Scientist: The starting design is a 63-residue minibinder against dTTP/UTP pyrophosphatase.

The target sequence is: MNKPIILASASPRRRELLRQGGLSFKTAPAHVDERILDGERPETYAARLAQDKSRGAAKRLSSGIIIAADTIVVIESKILGKPADAPDAERMLGMLSGNMHRVITGLAVMDVGTGKMLTRTAITKVWFRSLSREQIASYVKGGEPLDKAGAYGIQGKGALLVEKIDGCYFNVVGLPLVLLSEMLNEFKVRLM

The starting binder is: MSSRKTIVEVEDEDGNIYRFVFEEDGTISEVTVFYPDGTLDIYNLNLGPEEALDLAREHGLIR

Computed backbone of the complex, before any changes:
Amino acid sequence: MNKPIILASASPRRRELLRQGGLSFKTAPAHVDERILDGERPETYAARLAQDKSRGAAKRLSSGIIIAADTIVVIESKILGKPADAPDAERMLGMLSGNMHRVITGLAVMDVGTGKMLTRTAITKVWFRSLSREQIASYVKGGEPLDKAGAYGIQGKGALLVEKIDGCYFNVVGLPLVLLSEMLNEFKVRLM
Amino acid sequence: MSSRKTIVEVEDEDGNIYRFVFEEDGTISEVTVFYPDGTLDIYNLNLGPEEALDLAREHGLIR
């Protein structure tokens, strides 16, 4: 397989995860409209954004295999985005405290030359321990939450928030590697 | 290029729902599988009828 691999993401976490999978790749982030459509389920939303990122990156390419992802945090039926500020991060963490939420990733793989694209979703259930107001404030003060959906990341100090998960850990980080490996096989790209 | 498409949905014995999007020329441009657990897969392919049948067999929709 001699086609270039392109990661359509600016996320350092996704770049590191993909590097761990042993691929040589370029990055080509694409900006997409992140508006949720009327009646759109979270799983469909994440899948659509992953597809849009793939298609956006493909416009500048004549060949290659594009990997794109979009990861969201859902509690009950609400999608939690990035917090606007520290008080908003505290509000989100208060919602997650002592509760289960879902981390959903839409993952798209596209062959630019043929236009073939496969999109799949992964869901991981995540349980937060119960958190005091002081614990939430301490975590937010450290600055980790502000660039992350749901105001947390499971790596770093966020590891102290998560009691258990049911599903792929790498999905919670932002790139479900086993699912990606299976998808890449359909494009003749082997991770192992 | 017409935007007219035909959508066919079928459910298998496991509760998966397959949605096929047919173009006017009979090719399938998209197949979506909705799983009972809320996840989904989307295949955006330029399939002719034979490839579409093969995909349906892989998912147990036909013999």

How does it sit on the target?

Colleague: Its fourth strand pairs with a target strand, with backbone hydrogen bonds from binder Leu40, Ile42 and Asn44 to target Thr121, Thr119 and Met117, respectively. Binder Asp41 forms a salt bridge with target Arg120, while binder Thr39 and Tyr43 rest against target Ile123 and Leu118. These structures and all the binding effects, however plausible, are computed rather than measured.

Scientist: Can you tell me how binding shifts, if at all, with Gly38Ala+Leu40Lys in the binder?

Colleague: Predicted binding shifts sharply downward. Leu40 originally nestles against target Glu43, Thr44 and Thr121, and Gly38 grazes target Arg41, Glu43 and Ile123. The candidate has no reliable placement. Lysine may be costly to shield from water, or alanine may strain a backbone shape that suits glycine, but their effects cannot be separated. The start remains our template, the design that mutations are made on.

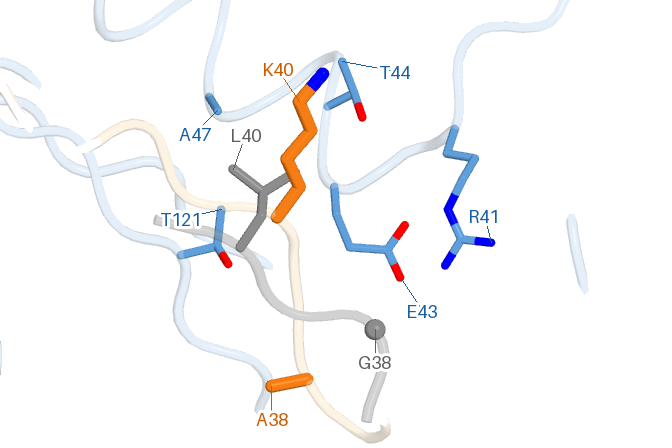
Gly38Ala+Leu40Lys is laid onto the earlier pose, with old side chains gray, new ones orange, and target residues, including Glu43, Thr44 and Thr121, blue. Throughout, dashed lines are the polar contacts of just the one model drawn; the discussion ignores those that don't recur across predictions.

Scientist: Does Leu45Lys+Leu47Ala reduce binding to the target?

Colleague: No, it increases predicted binding, and this candidate becomes the template. Both positions lie in the loop after the pairing strand. Leu45 leans on target Lys116, whereas Lys45 meets target Gly115. Leu47 has no lasting contact, and Ala47 just brushes target Met117. Shedding two greasy side chains may suit this loop, though neither mutation can take the credit alone.

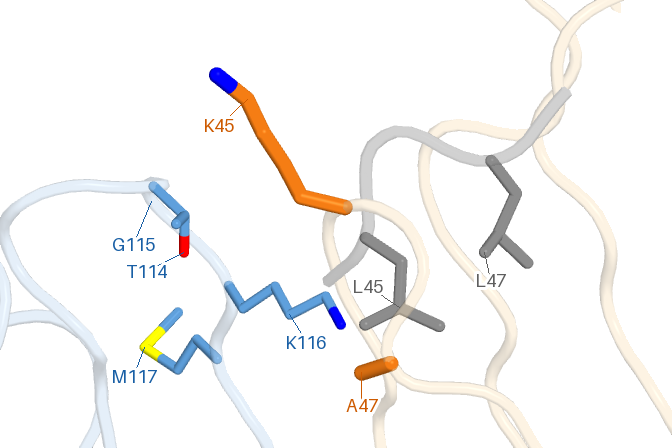
Leu45Lys+Leu47Ala is shown with target Thr114, Gly115, Lys116 and Met117.

Scientist: What is the net effect on binding when the template takes Asp41Glu?

Colleague: Essentially no net effect is predicted, so the template keeps aspartate. Glutamate is one carbon longer but equally negative, and it preserves the packing and salt bridge with target Arg120. The backbone hydrogen bond between binder Asn44 and target Met117 drops out, without an evident overall cost.

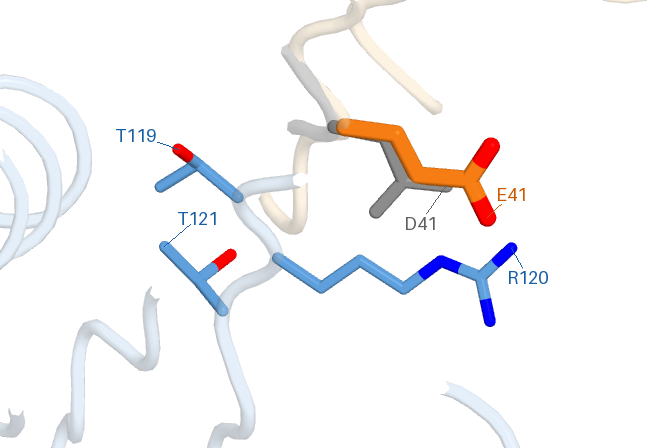
Asp41Glu is shown with target Thr119, Arg120 and Thr121.

Scientist: Assuming Thr39Ser+Asp41Asn were built, would it beat the template?

Colleague: Probably not; it is predicted to fall short. Serine lacks threonine's methyl group and only skims target Thr121 and Ile123. Neutral Asn41 still lies against target Arg120 but forms no salt bridge. Binder Tyr43 also loses its hydrogen bond to that arginine, and binder Lys45 leaves target Gly115. The lost charge, the thinner packing or both could be responsible.

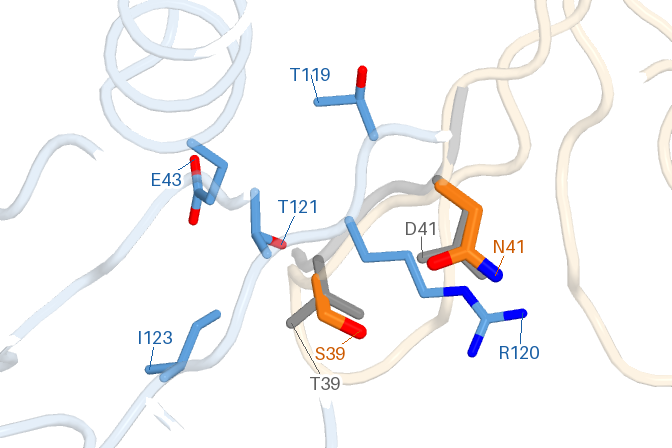
Thr39Ser+Asp41Asn is shown with target Arg120, Thr121 and Ile123.

Scientist: How does binding shift, if at all, with Asp41Pro?

Colleague: It shifts far downward in the prediction. Where aspartate pairs with target Arg120, proline leaves the binder without a dependable pose. Proline removes the charge, lacks a backbone amide hydrogen and restricts backbone angles, so it probably distorts the pairing strand.

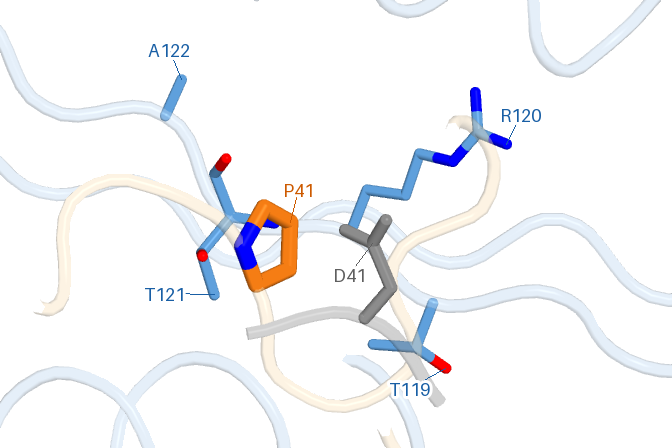
Asp41Pro is laid onto the earlier pose beside target Thr119, Arg120, Thr121 and Ala122.

Scientist: Does Asn46Leu reduce binding?

Colleague: No, modelled binding increases, and Leu46 joins the template. Asparagine at this loop position hardly reaches target Lys116, while leucine settles against both Lys116 and Leu118 of the target. Fuller contact near the end of the target strand may explain the gain.

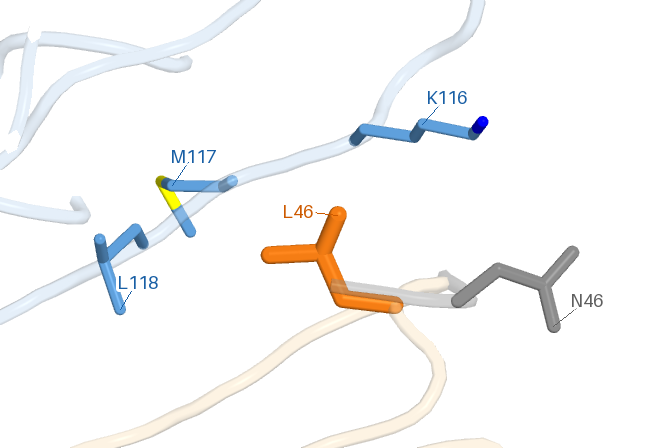
Asn46Leu is shown with target Lys116, Met117 and Leu118.

Scientist: What is the net effect of Gly38Tyr+Leu40Tyr?

Colleague: A large net loss in predicted binding. In the template, Gly38 lightly touches target Glu43 and Ile123, and Leu40 fits between the target's helix and strand. With two tyrosines, no trustworthy pose emerges. The rings may crowd this end of the interface, though either one could be the cause.

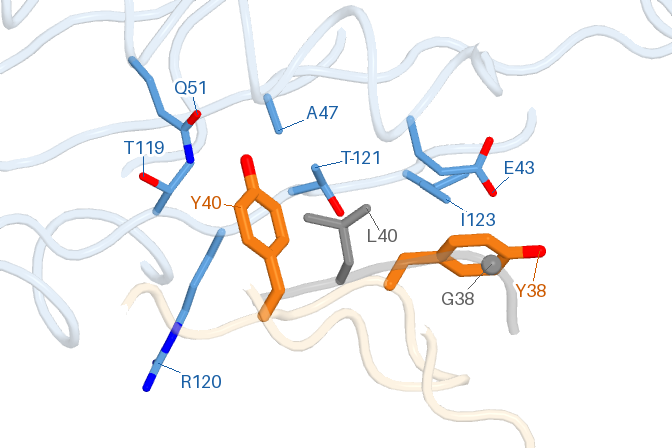
Gly38Tyr+Leu40Tyr is shown with target residues including Glu43, Ala47, Thr121 and Ile123.

Scientist: If Gly38Tyr+Asn44Ala were built, would it bind better than the template?

Colleague: Probably not; it is expected to fall far short. Alanine cannot make the side-chain hydrogen bond that Asn44 offers target Gln51, and the candidate's placement is too uncertain to give new contacts. Each candidate replacing Gly38 has fared badly, which suggests that glycine matters, but each also carries a second mutation.

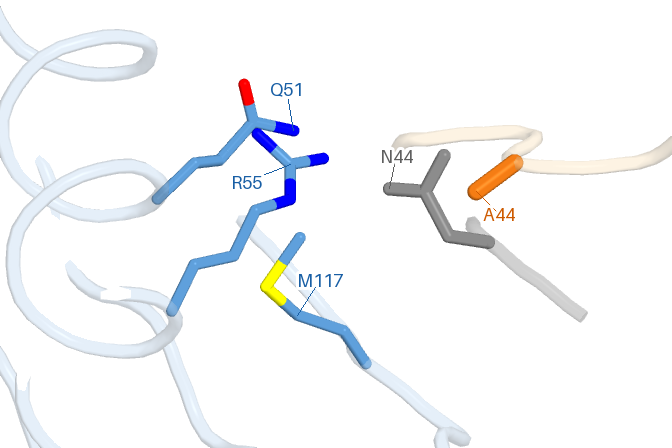
Asn44Ala is shown with target Gln51, Arg55 and Met117.

Scientist: Can you tell me whether binding shifts with Arg4Lys?

Colleague: Computed binding shifts downward, so arginine stays. This binder loop position keeps its positive charge, and neither side chain holds a steady contact with the target. The contacts do not explain the loss.

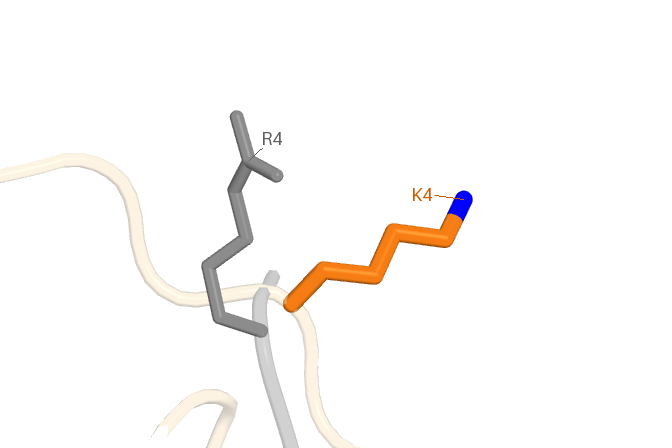
Arg4Lys is shown with no target residue close enough to draw.

Scientist: Does Gly48Ile reduce binding to the target?

Colleague: No, it increases predicted binding and is carried into the template. Neither residue at this loop position engages the target steadily, but nearby contacts rearrange. Binder Asn44 gives up target Gln51, gains hydrogen bonds to the backbone of target Gly115 and Met117, and rests on target Lys116. Binder Tyr43 loses its hydrogen bond to target Arg120, and binder Lys45 its contact with target Gly115. Isoleucine is less flexible than glycine and may help indirectly by shaping the loop.

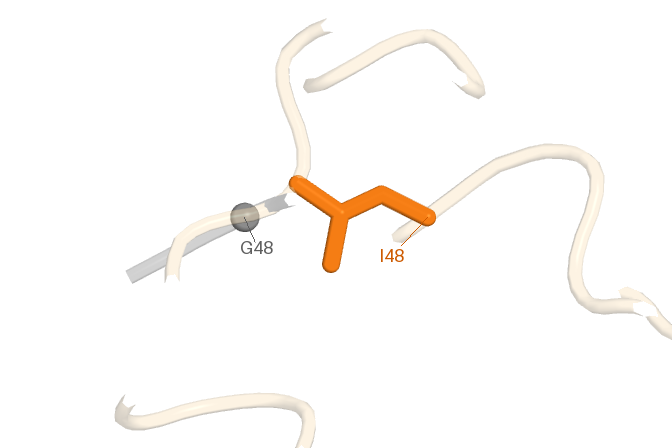
Gly48Ile is shown with no target residue near enough to include.

Scientist: What is the net effect when the template is altered by Tyr43Lys?

Colleague: A large net loss in modelled binding. Both side chains reach from the pairing strand to target Leu118, so the contact itself survives. A broad ring probably covers that leucine better than a flexible chain does, and a positive charge may be unwelcome near target Arg120.

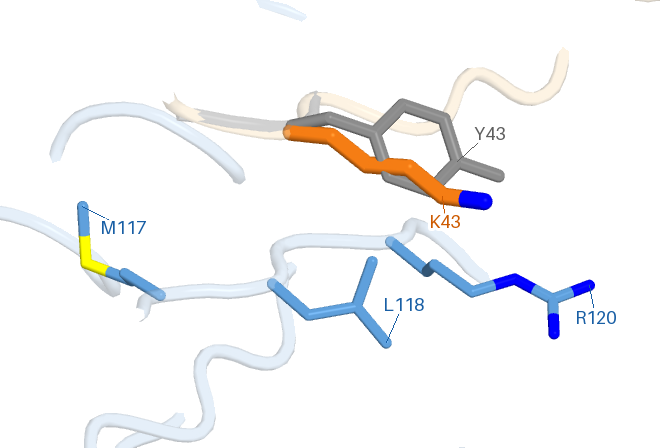
Tyr43Lys is shown with target Met117, Leu118 and Arg120.

Scientist: Assuming Asn44Trp were built, would it beat the template?

Colleague: Probably not; its predicted binding is far weaker. Tryptophan keeps the backbone pairing and packing with target Met117, but loses asparagine's side-chain hydrogen bonds to the target backbone and its contact with target Lys116. Binder Leu46 also parts from target Gly115. A new hydrogen bond from the binder's Gly38 backbone to target Arg41 apparently cannot make up for losing the small amide.

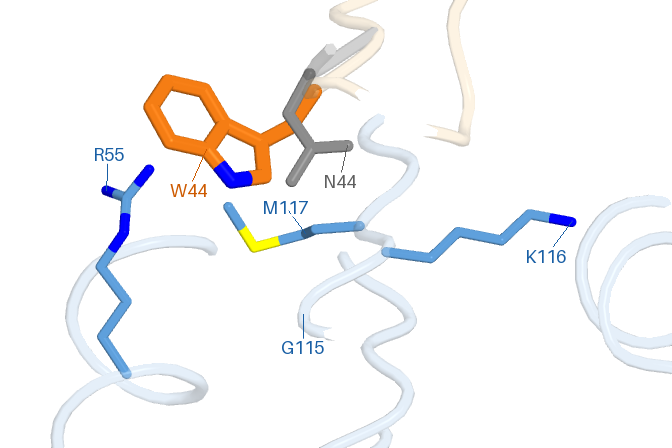
Asn44Trp is shown with target Arg55, Gly115, Lys116 and Met117.

Scientist: How does binding shift, if at all, with Thr39Tyr?

Colleague: It is predicted to shift downward. Threonine, early in the pairing strand, rests only on target Ile123. Tyrosine adds target Thr121 and Ala122, plus a hydrogen bond to the Ile123 backbone. These contacts do not account for the loss, and they show that touching more of the target need not help.

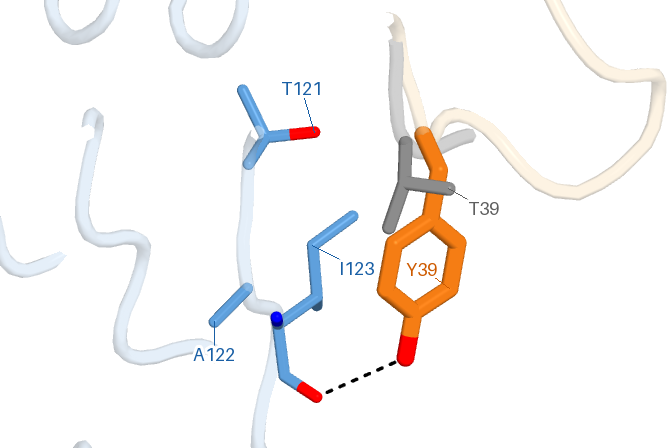
Thr39Tyr is shown with target Thr121, Ala122 and Ile123.

Scientist: Does Ile42Thr reduce binding?

Colleague: Yes, it reduces computed binding. The backbone hydrogen bond with target Thr119 remains, but the side chain no longer lies against that residue. Both amino acids are branched and suit strands, so the likely difference is isoleucine's larger nonpolar surface.

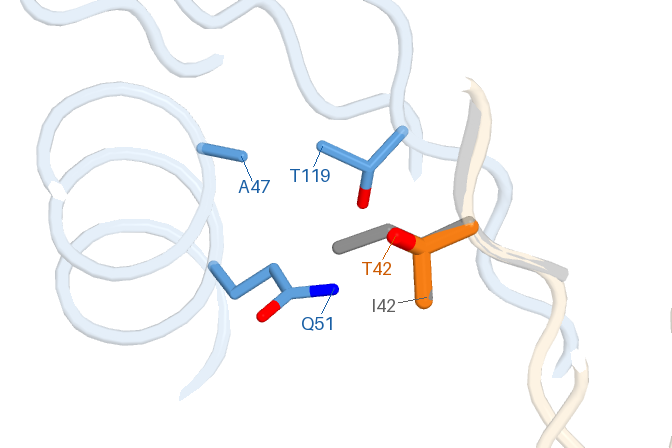
Ile42Thr is shown with target Ala47, Gln51 and Thr119.

Scientist: What is the net effect of Leu40Phe+Leu46Phe?

Colleague: A net loss in predicted binding. Phe40 retains leucine's contacts and also reaches Ala47 in the target helix. Phe46 touches target Gly115 and Lys116, just as Leu46 does in the current template. The rigid rings may fit less comfortably, but the contacts show no clear defect, and neither mutation can be singled out.

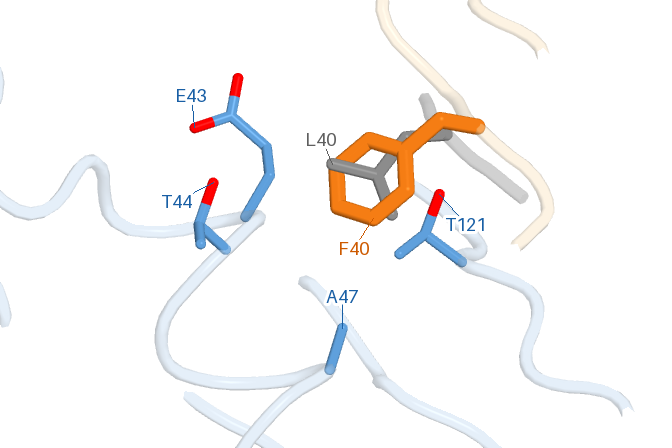
Leu40Phe is shown with target Glu43, Thr44, Ala47 and Thr121.

Scientist: If Leu46Glu were built, would it outdo the template?

Colleague: Probably not; they are predicted to be about even, and leucine stays. Glutamate lies against the same target residues, Gly115 and Lys116, with no salt bridge appearing. This suggests that the loop position needs a side chain able to make that contact, without having to be hydrophobic.

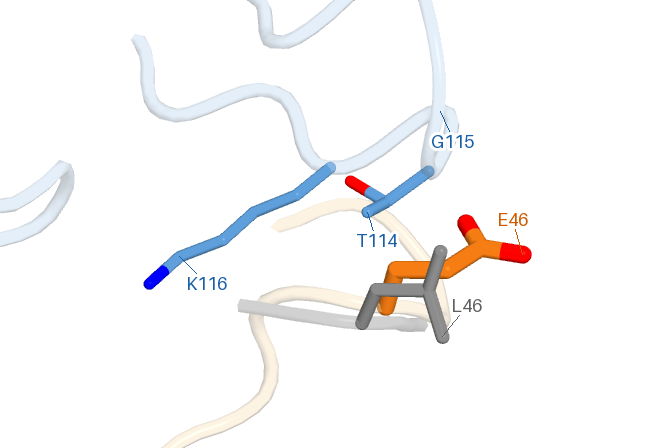
Leu46Glu is shown with target Thr114, Gly115 and Lys116.

Scientist: Can you tell me how binding responds to Thr39Ile?

Colleague: Modelled binding shifts downward. Both residues sit against target Ile123, so the contacts leave the reason open. Taken with the tyrosine result, it hints that this position prefers threonine's compact, partly polar side chain.

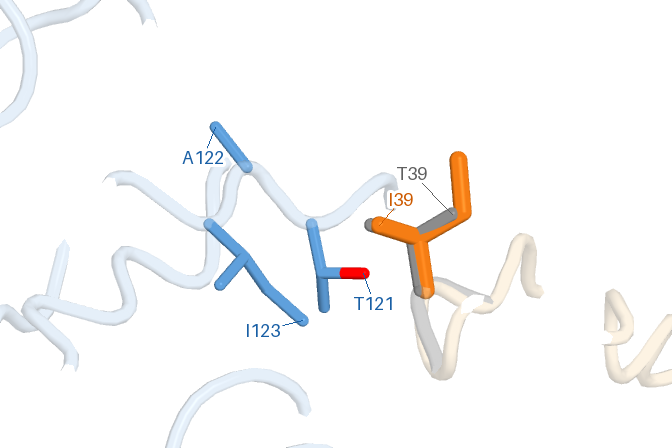
Thr39Ile is shown with target Thr121, Ala122 and Ile123.

Scientist: Does Tyr43Val reduce binding to the target?

Colleague: Yes, it greatly reduces predicted binding. Tyrosine lies against target Leu118, whereas the shorter valine only grazes target Met117 and Leu118. Binder Ile42 also loses its packing against target Thr119. Since neither lysine nor valine substitutes well, the ring's reach and breadth probably both matter.

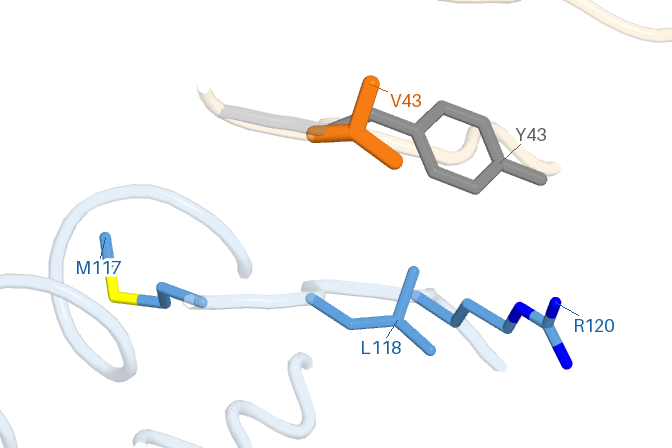
Tyr43Val is shown with target Met117, Leu118 and Arg120.

Scientist: Which design ranks best overall?

Colleague: The template carrying Leu45Lys+Asn46Leu+Leu47Ala+Gly48Ile. Its predicted binding is far better than the start's, and its interface is modelled with confidence.

Its sequence is: MSSRKTIVEVEDEDGNIYRFVFEEDGTISEVTVFYPDGTLDIYNKLAIPEEALDLAREHGLIR

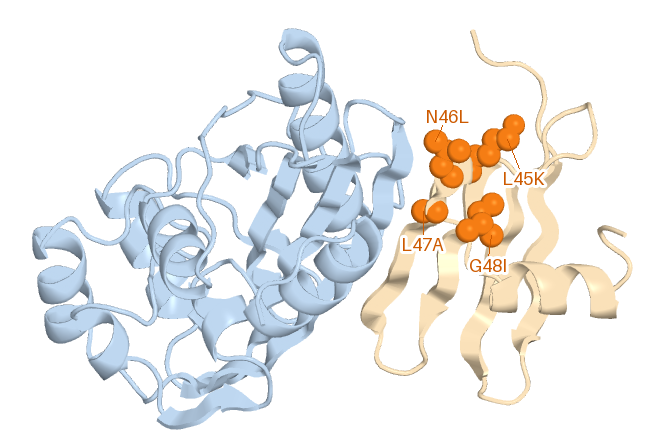
The whole final complex is shown with the target pale blue, the binder pale orange, and side chains that differ from the start as orange spheres.

Scientist: So what does this target want from a binder?

Colleague: The predictions favor a strand whose backbone pairs with target Met117, Thr119 and Thr121. Along it, they favor compact Thr39 against target Ile123, aliphatic Leu40 between the target's helix and strand, and an acid at position 41, either aspartate or glutamate, for target Arg120. They also favor nonpolar Ile42 on target Thr119, aromatic Tyr43 on target Leu118, and the small amide of Asn44 bonding to the target backbone.

The predicted gains all come from the binder loop that follows. There, leucine or glutamate at position 46 meets target Gly115 and Lys116, Lys45 and Ala47 help as a pair, with Ala47 ending up against target Lys116, and Ile48 seems to act indirectly.

In the binder, the predictions argue against proline at 41, a bulky ring at 44, lysine or valine at 43, threonine at 42, larger residues at 39 and even lysine for Arg4. They also favor keeping Gly38 and Leu40, although that evidence comes only from paired mutations.